Scientist: The target is a DUF7281 domain-containing protein from Pseudoalteromonas, possibly just one domain of it. The site is a mostly helical surface with adjoining loops, and the binder is a nanobody.

The target sequence is: MYSKGAKALQAAWLATKKPMIYFGDFDAKGVSIAMHEHYSSILLPSFNLVEQHATAAMLPDKQLPFIAKIQKYKVSSAFQPYLQLLCQQLKSLRQQRMQNLPLVAIFLRG

The starting nanobody is: QVQLQESGGGLVQAGGSLRLSCAASGSTLSNYAVGWYRQAPGKEREFVAGIGSSGGTRYADSVKGRFTISRDNDTVYLQMNSLKPEDTAVYYCAAVYTGFTGDSDGEIYWGQGTQVTVSS

A model of the two together, with the target as the first chain:
């Protein structure tokens, strides 16, 4: 949670309309953070690469609440396949598994 | 709106088995991710197992190898084998929509719970 000063600075940054790009683990918690903290995009490998490398292992036990939070947002058509992998197949991808993969910025909202 | 109902709880001796069921009234669970949670007296509710709408599964470390979550279109099951007294708790199912139609309220639907008691 931001301090009072940090929250004011975030508001000023958003008023300049500069894009905020999230980079972190690809899981329901990470996507929920990116959406709640007003990021415009998430930095991920292309969908085919994420699909190849995503695993069911090591997902945090409490992902269902974050999946629920994600469902409140209208998401871009480019991000929809990523959400299906995450929410319907319960697969994720940790940052360390992305380290040699090309990354692209995927718009979160449509 | 989804109303969930658990069944299959009861009293069992250690080493025994129970099968819990979770169903939605008047609907199917086919587009829902479903999780089982449990709460023992004096403890916080904890995750047990989850299953995605397309079949991916997750388990808490304390139940891996003993519990199996599964589903058909209408019902989600938790097969609980090799039960221990430590598994004694009220078990709840929870469901979240995963259809991405834009109409979801973003809420988790909870059942009322079913008691599992494992005696030594």

How do we know what a swap does?

Colleague: All structures and effects here come from computation, not from experiment. Numbering runs sequentially along each chain, not by an antibody scheme. Every swap is in the nanobody, and each variant is built on the best design so far and compared with it.

Scientist: What does Thr98Leu do in CDR3?

Colleague: It is predicted to be strongly deleterious. Thr98 rests against target Cys87 and hydrogen-bonds to Gln88 through its own backbone. With leucine, no reliable binding pose emerges, perhaps because the longer side chain doesn't fit.

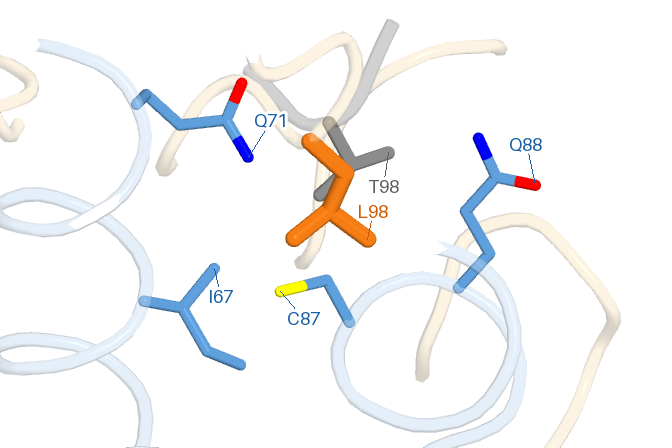
Thr98Leu on the earlier pose near target Cys87 and Gln88, with the old side chain gray, the new one orange and target residues blue. Each close-up shows one of several predicted models, with close polar atoms joined by dashes; the description keeps to bonds found in a majority of the models.

Scientist: And Ser104Asp, in the same loop?

Colleague: The predicted effect is strongly negative. Ser104 lies against target Gln71, whereas the aspartate variant has no convincing placement. A charge may be costly in that close contact.

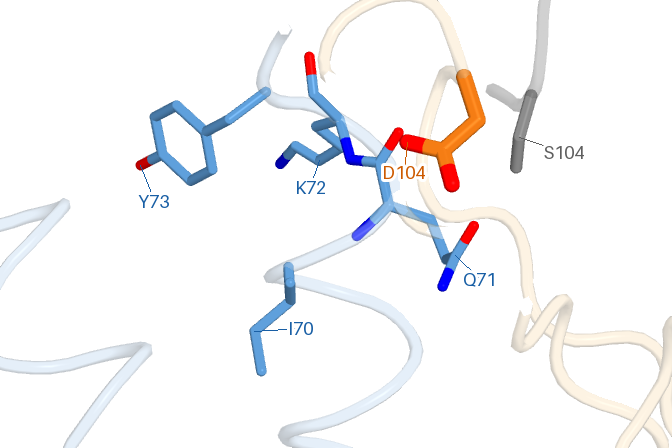
Ser104Asp on the earlier pose, near target Gln71 and Lys72.

Scientist: What about Gly106Ser, also in CDR3?

Colleague: That is predicted to be highly deleterious. Gly106 only grazes target Ala68, Lys69, Gln71 and Lys72, yet serine leaves the pose uncertain. The loop may need glycine's small size or backbone freedom.

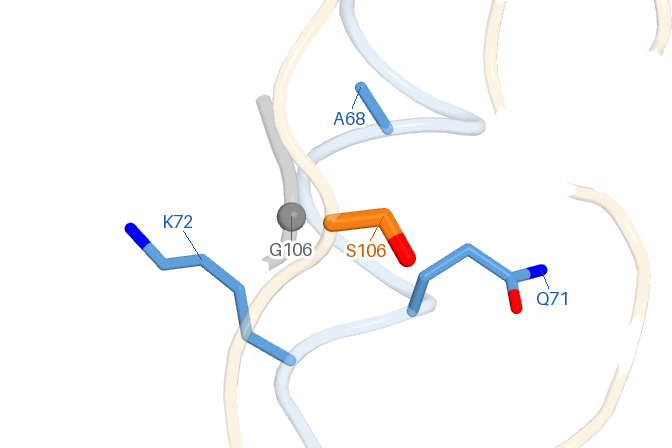
Gly106Ser on the earlier pose, near target Ala68, Gln71 and Lys72.

Scientist: How does Ile108Leu fare, further along CDR3?

Colleague: It is predicted to be beneficial, and becomes the best design so far. Isoleucine contacts target Leu64 and Pro65. Leucine keeps both and adds Ala68, so branching further from the backbone seems to suit this nonpolar patch. The gain comes despite binder Thr98 losing its hydrogen bond to target Gln88.

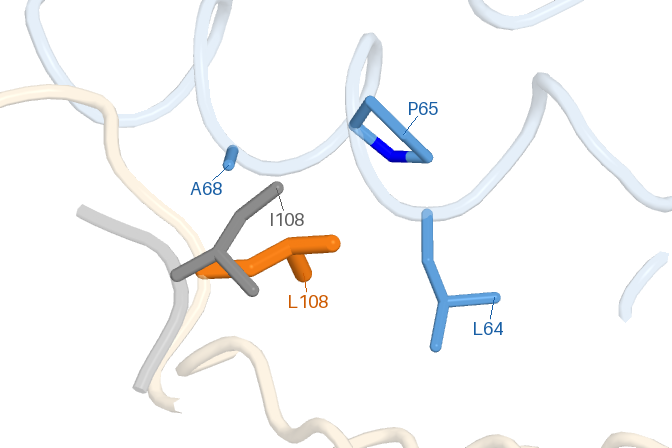
Ile108Leu beside target Leu64, Pro65 and Ala68.

Scientist: Suppose we combine Gly35Asn in CDR1 with Ser104Asp.

Colleague: The predicted effect is very negative. Gly35 just brushes target Leu64 and Ser104 meets Gln71, but the variant has no dependable pose. Since Ser104Asp was already unfavorable alone, this says little about the asparagine.

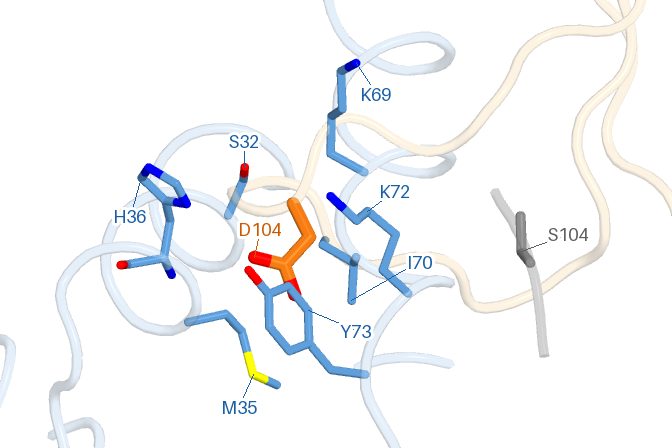
Ser104Asp on the earlier pose, with target residues including Lys69, Ile70, Lys72 and Tyr73.

Scientist: What happens with Phe100Tyr in CDR3?

Colleague: It is predicted to be strongly deleterious. Phe100 nestles among target Ile70, Gln71, Val75, Leu83 and Cys87, and its backbone hydrogen-bonds to Gln71. With tyrosine, the complex can't be modelled confidently. That largely hydrophobic pocket probably offers neither room nor a partner for a hydroxyl.

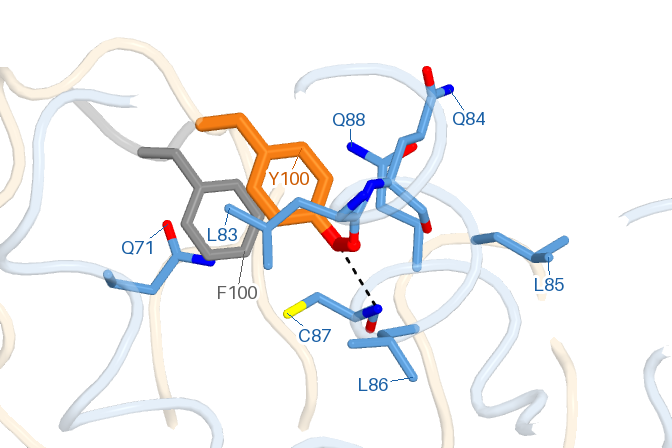
Phe100Tyr with target residues including Gln71, Leu83, Gln84 and Cys87.

Scientist: And Ser53Thr in CDR2?

Colleague: The predicted effect is strongly negative. In this design Ser53 makes only glancing contact with target Cys87 and Gln88, and threonine gives no trustworthy pose. The contacts don't explain why one methyl group matters so much.

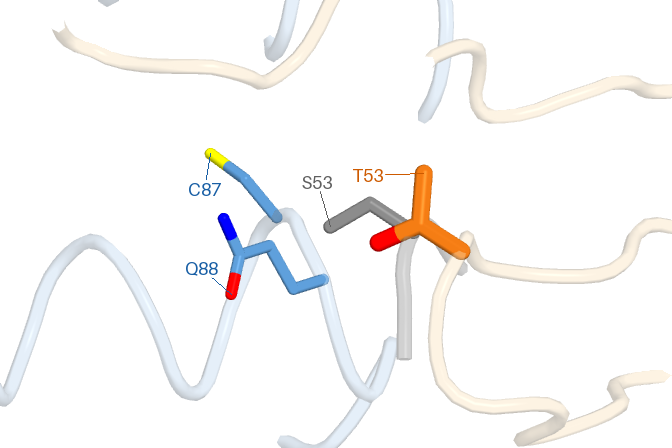
Ser53Thr near target Cys87 and Gln88.

Scientist: What does Ala33Val do in CDR1?

Colleague: On this design it is predicted to be highly deleterious. Ala33 skims target Leu64 and Cys87, and the valine variant finds no clear binding arrangement. Valine would seem to suit those nonpolar neighbors, so the cause is unclear.

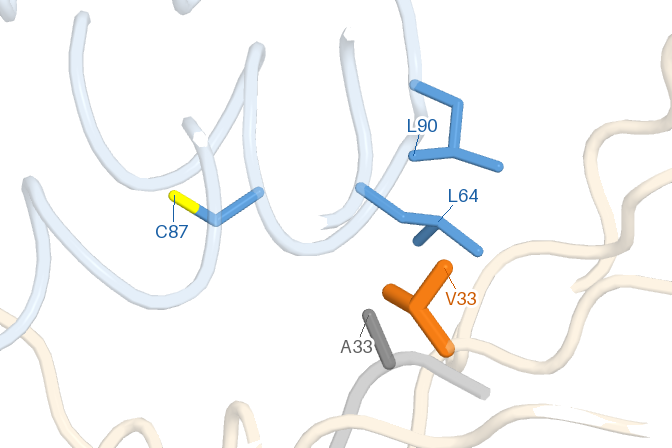
Ala33Val near target Leu64, Cys87 and Leu90.

Scientist: What about Ser53Thr together with Arg58Leu, both in CDR2?

Colleague: The pair is predicted to be strongly beneficial, and joins Leu108 in the best design so far. Arg58 lay against target Ala56, Pro60 and Leu90 and hydrogen-bonded to the backbone of Ala57. Leucine gives up that bond and contacts Ala57, Pro60, Gln63 and Leu90, a mostly nonpolar patch that plausibly prefers an uncharged partner.

Thr53 now leans on target Gln88 and forms main-chain hydrogen bonds with it and Cys87, while binder Gly102 gains one with target Gln71. This variant alone can't divide the credit between the swaps.

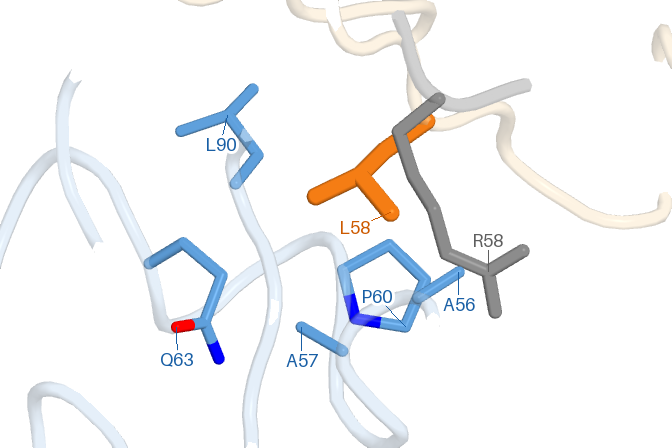
Arg58Leu among target Ala56, Ala57, Pro60, Gln63 and Leu90.

Scientist: What does Leu58Gly do?

Colleague: Its predicted effect is strongly negative. Of leucine's contacts, only faint ones with target Pro60 and Leu90 survive. That suggests the patch needs a side chain to cover it, and that merely removing arginine's charge isn't enough.

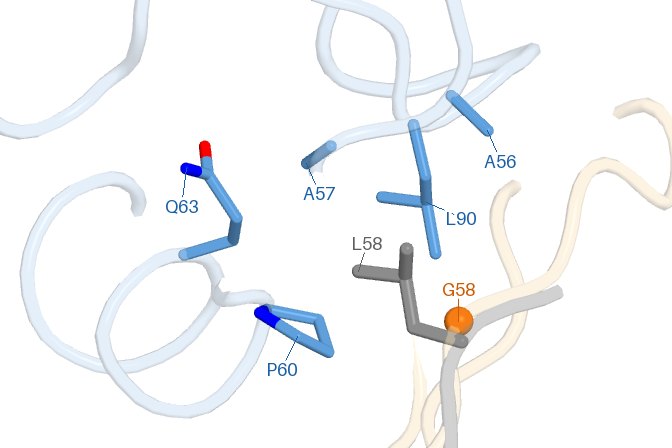
Leu58Gly beside target Ala57, Pro60, Gln63 and Leu90.

Scientist: And Gly102Asn in CDR3?

Colleague: It is predicted to be deleterious. Gly102 hydrogen-bonds, backbone to backbone, with target Gln71 and Tyr73, while asparagine keeps no lasting contact. Binder Phe100 also loses target Val75, and binder Leu108 loses Ala68. Glycine probably lets the loop approach closely enough for those bonds.

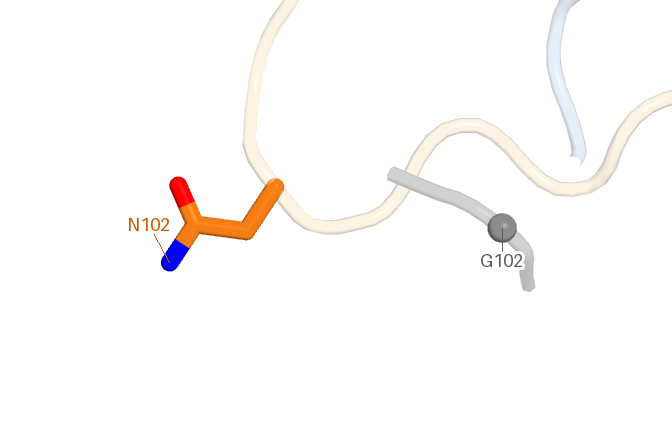
Gly102Asn with the old binder laid onto the new pose, and no target residue close enough to draw.

Scientist: How about Gly35Ala?

Colleague: That is predicted to be strongly deleterious. Alanine firms up glycine's light touch on target Leu64, but binder Phe100 loses target Ile70 and Val75, and binder Leu108 loses Ala68. The methyl may act as a wedge, making one contact while displacing more valuable ones.

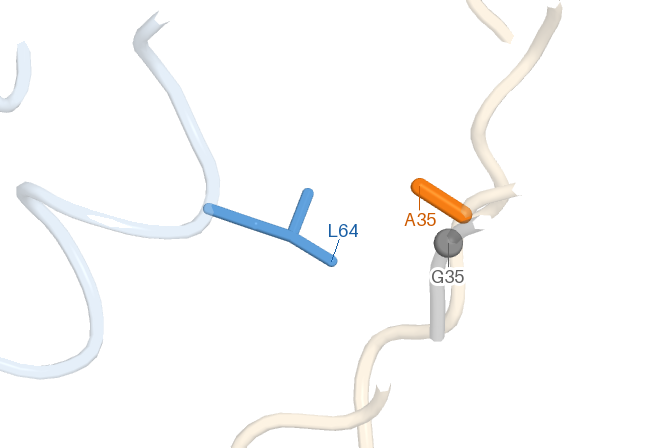
Gly35Ala next to target Leu64.

Scientist: What of Gly106Glu with Glu107Leu, in CDR3?

Colleague: The predicted effect is very negative. Gly106 sits lightly against target Ala68, Lys69 and Lys72, and Glu107 forms a salt bridge with Lys69. The variant has no reliable pose. Leucine can't make that bridge, and glutamate adds bulk where there was none, so either could be responsible.

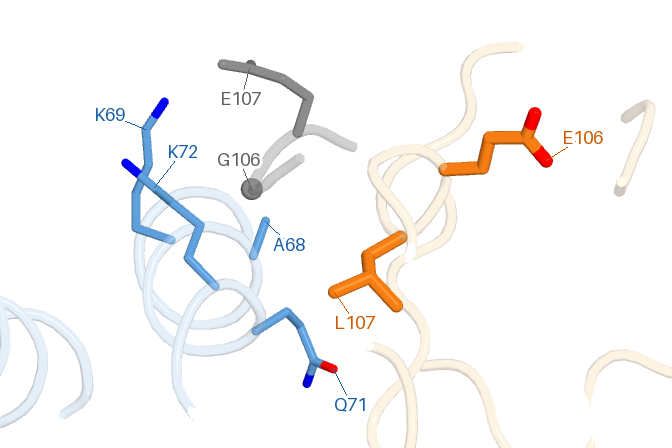
Glu107Leu and Gly106Glu on the earlier pose, near target Ala68, Lys69, Gln71 and Lys72.

Scientist: And Thr53Leu with Tyr59Ile, in CDR2?

Colleague: Together they are predicted to be deleterious. Leu53 keeps threonine's contacts with target Gln88 but drops the backbone bond to Cys87. Position 59 trades a faint contact with target Pro60 for one with Met58. Binder Ser54 loses its hold on target Gln88, and binder Leu58 loses Gln63.

In CDR3, Thr98 regains its bond to target Gln88 and Phe100 reaches Gln80 and Gln84, but this apparently doesn't make up for a looser CDR2. Neither swap can be singled out.

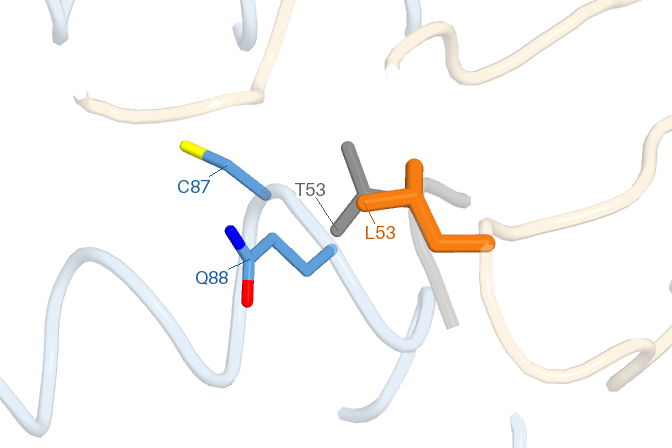
Thr53Leu beside target Cys87 and Gln88.

Scientist: What does Ala33Asp do?

Colleague: It is predicted to be highly deleterious. Alanine's slight contacts with target Leu64 and Cys87 give way to an uncertain pose. Burying a carboxylate against those nonpolar residues is probably costly.

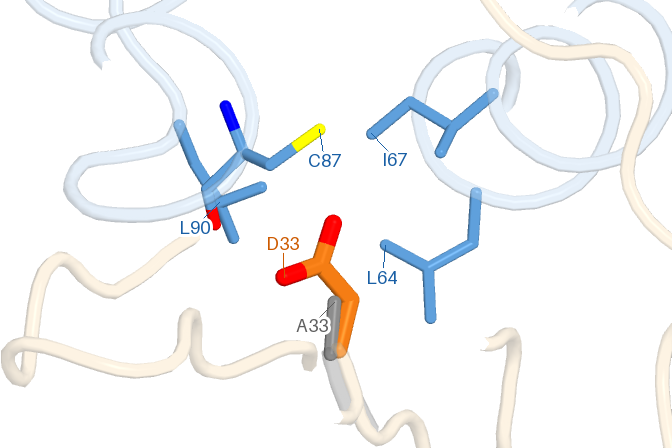
Ala33Asp on the earlier pose, near target Leu64, Ile67, Cys87 and Leu90.

Scientist: And Gly106Glu by itself?

Colleague: The predicted effect is strongly negative. Although glycine was near target Lys69 and Lys72, glutamate makes no consistent contact, and the pose moves. Binder Gly102 loses its bond to target Gln71, and binder Leu108 loses Ala68. Since serine was also unfavorable, this position seems intolerant of side chains, even one whose charge matches the surroundings.

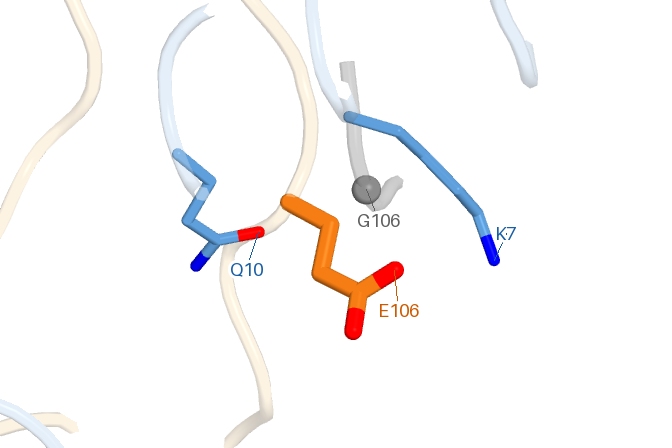
Gly106Glu with the old binder laid onto the new pose, showing target Lys7 and Gln10.

Scientist: What if Thr53Ser restores the original residue?

Colleague: It is predicted to be neutral, so Thr53 stays. Serine still rests on target Gln88, though without threonine's backbone bonds to Cys87 and Gln88. This suggests that Arg58Leu supplied most of the earlier pair's gain.

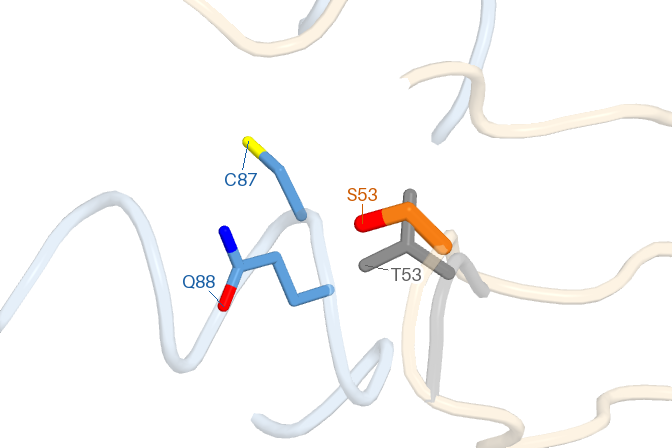
Thr53Ser beside target Cys87 and Gln88.

Scientist: How does Ala33Val fare on the present design?

Colleague: The predicted effect is positive, making this the best design so far. Where alanine only skimmed target Leu64 and Cys87, valine fits against both and adds Ile67. Binder Gly99 and Gly106 also gain backbone hydrogen bonds to target Gln80 and Lys69, respectively.

The same swap was unfavorable before Thr53 and Leu58 were present. Perhaps the altered CDR2 seats the nanobody so that valine can fill this hydrophobic gap.

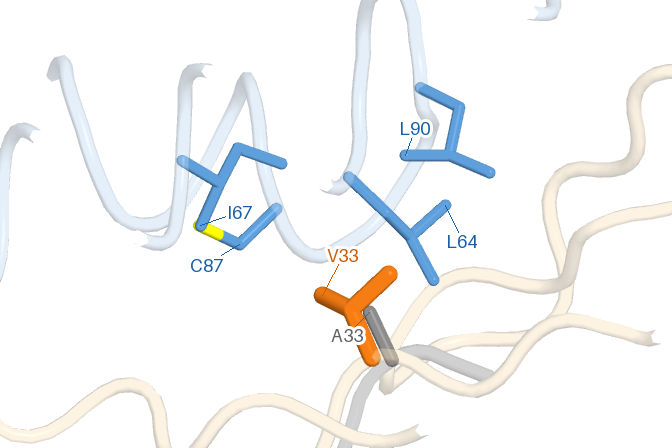
Ala33Val among target Leu64, Ile67, Cys87 and Leu90.

Scientist: And Ser54Gln in CDR2?

Colleague: It is predicted to be neutral, and Ser54 is kept. Both residues lie against target Gln88 and share a main-chain hydrogen bond with it, an interaction that likely depends little on the side chain.

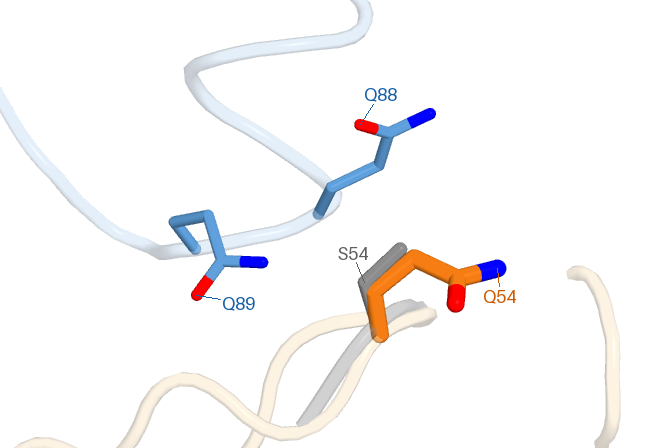
Ser54Gln near target Gln88 and Gln89.

Scientist: Which design comes out best overall?

Colleague: The one carrying Ala33Val, Ser53Thr, Arg58Leu and Ile108Leu. It is predicted to be far better than the start, with a confidently modelled interface.

Its sequence is: QVQLQESGGGLVQAGGSLRLSCAASGSTLSNYVVGWYRQAPGKEREFVAGIGTSGGTLYADSVKGRFTISRDNDTVYLQMNSLKPEDTAVYYCAAVYTGFTGDSDGELYWGQGTQVTVSS

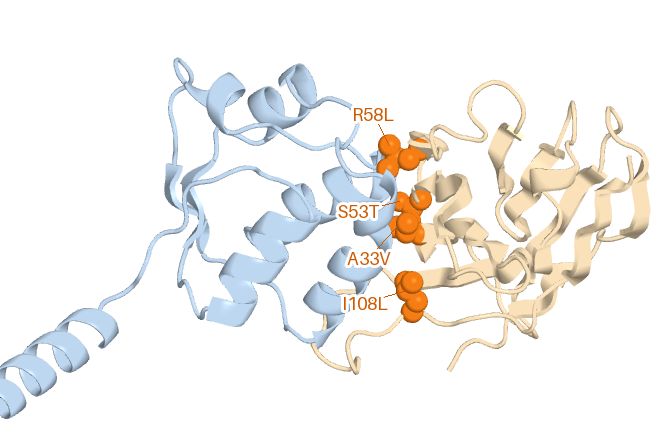
The whole final complex, with the target pale blue, the binder pale orange and the side chains that differ from the start as orange spheres.

Scientist: So what does this target want from a binder?

Colleague: The predictions favor well-fitted hydrophobic side chains. Binder Phe100 fills the pocket lined by target Ile67, Ile70, Val75, Leu83 and Cys87. Binder Leu58 covers target Ala57, Pro60 and Leu90, and binder Leu108 meets target Leu64 and Ala68. Binder Val33 fits against target Leu64, Ile67 and Cys87, though it helps only with the altered CDR2.

The polar contacts come mostly from the binder's backbone, with CDR2 bonding to target Cys87 and Gln88, and CDR3 to Gln71, Tyr73 and their neighbors. Binder Glu107 adds a salt bridge to target Lys69, though its value isn't tested alone. Serine or threonine serves at binder position 53 once Leu58 is present, and serine or glutamine at 54.

The predictions also favor keeping the binder's glycines at 35, 102 and 106. They argue against aspartate at 33 or 104, leucine at 98, tyrosine at 100, and stripping the side chain from 58.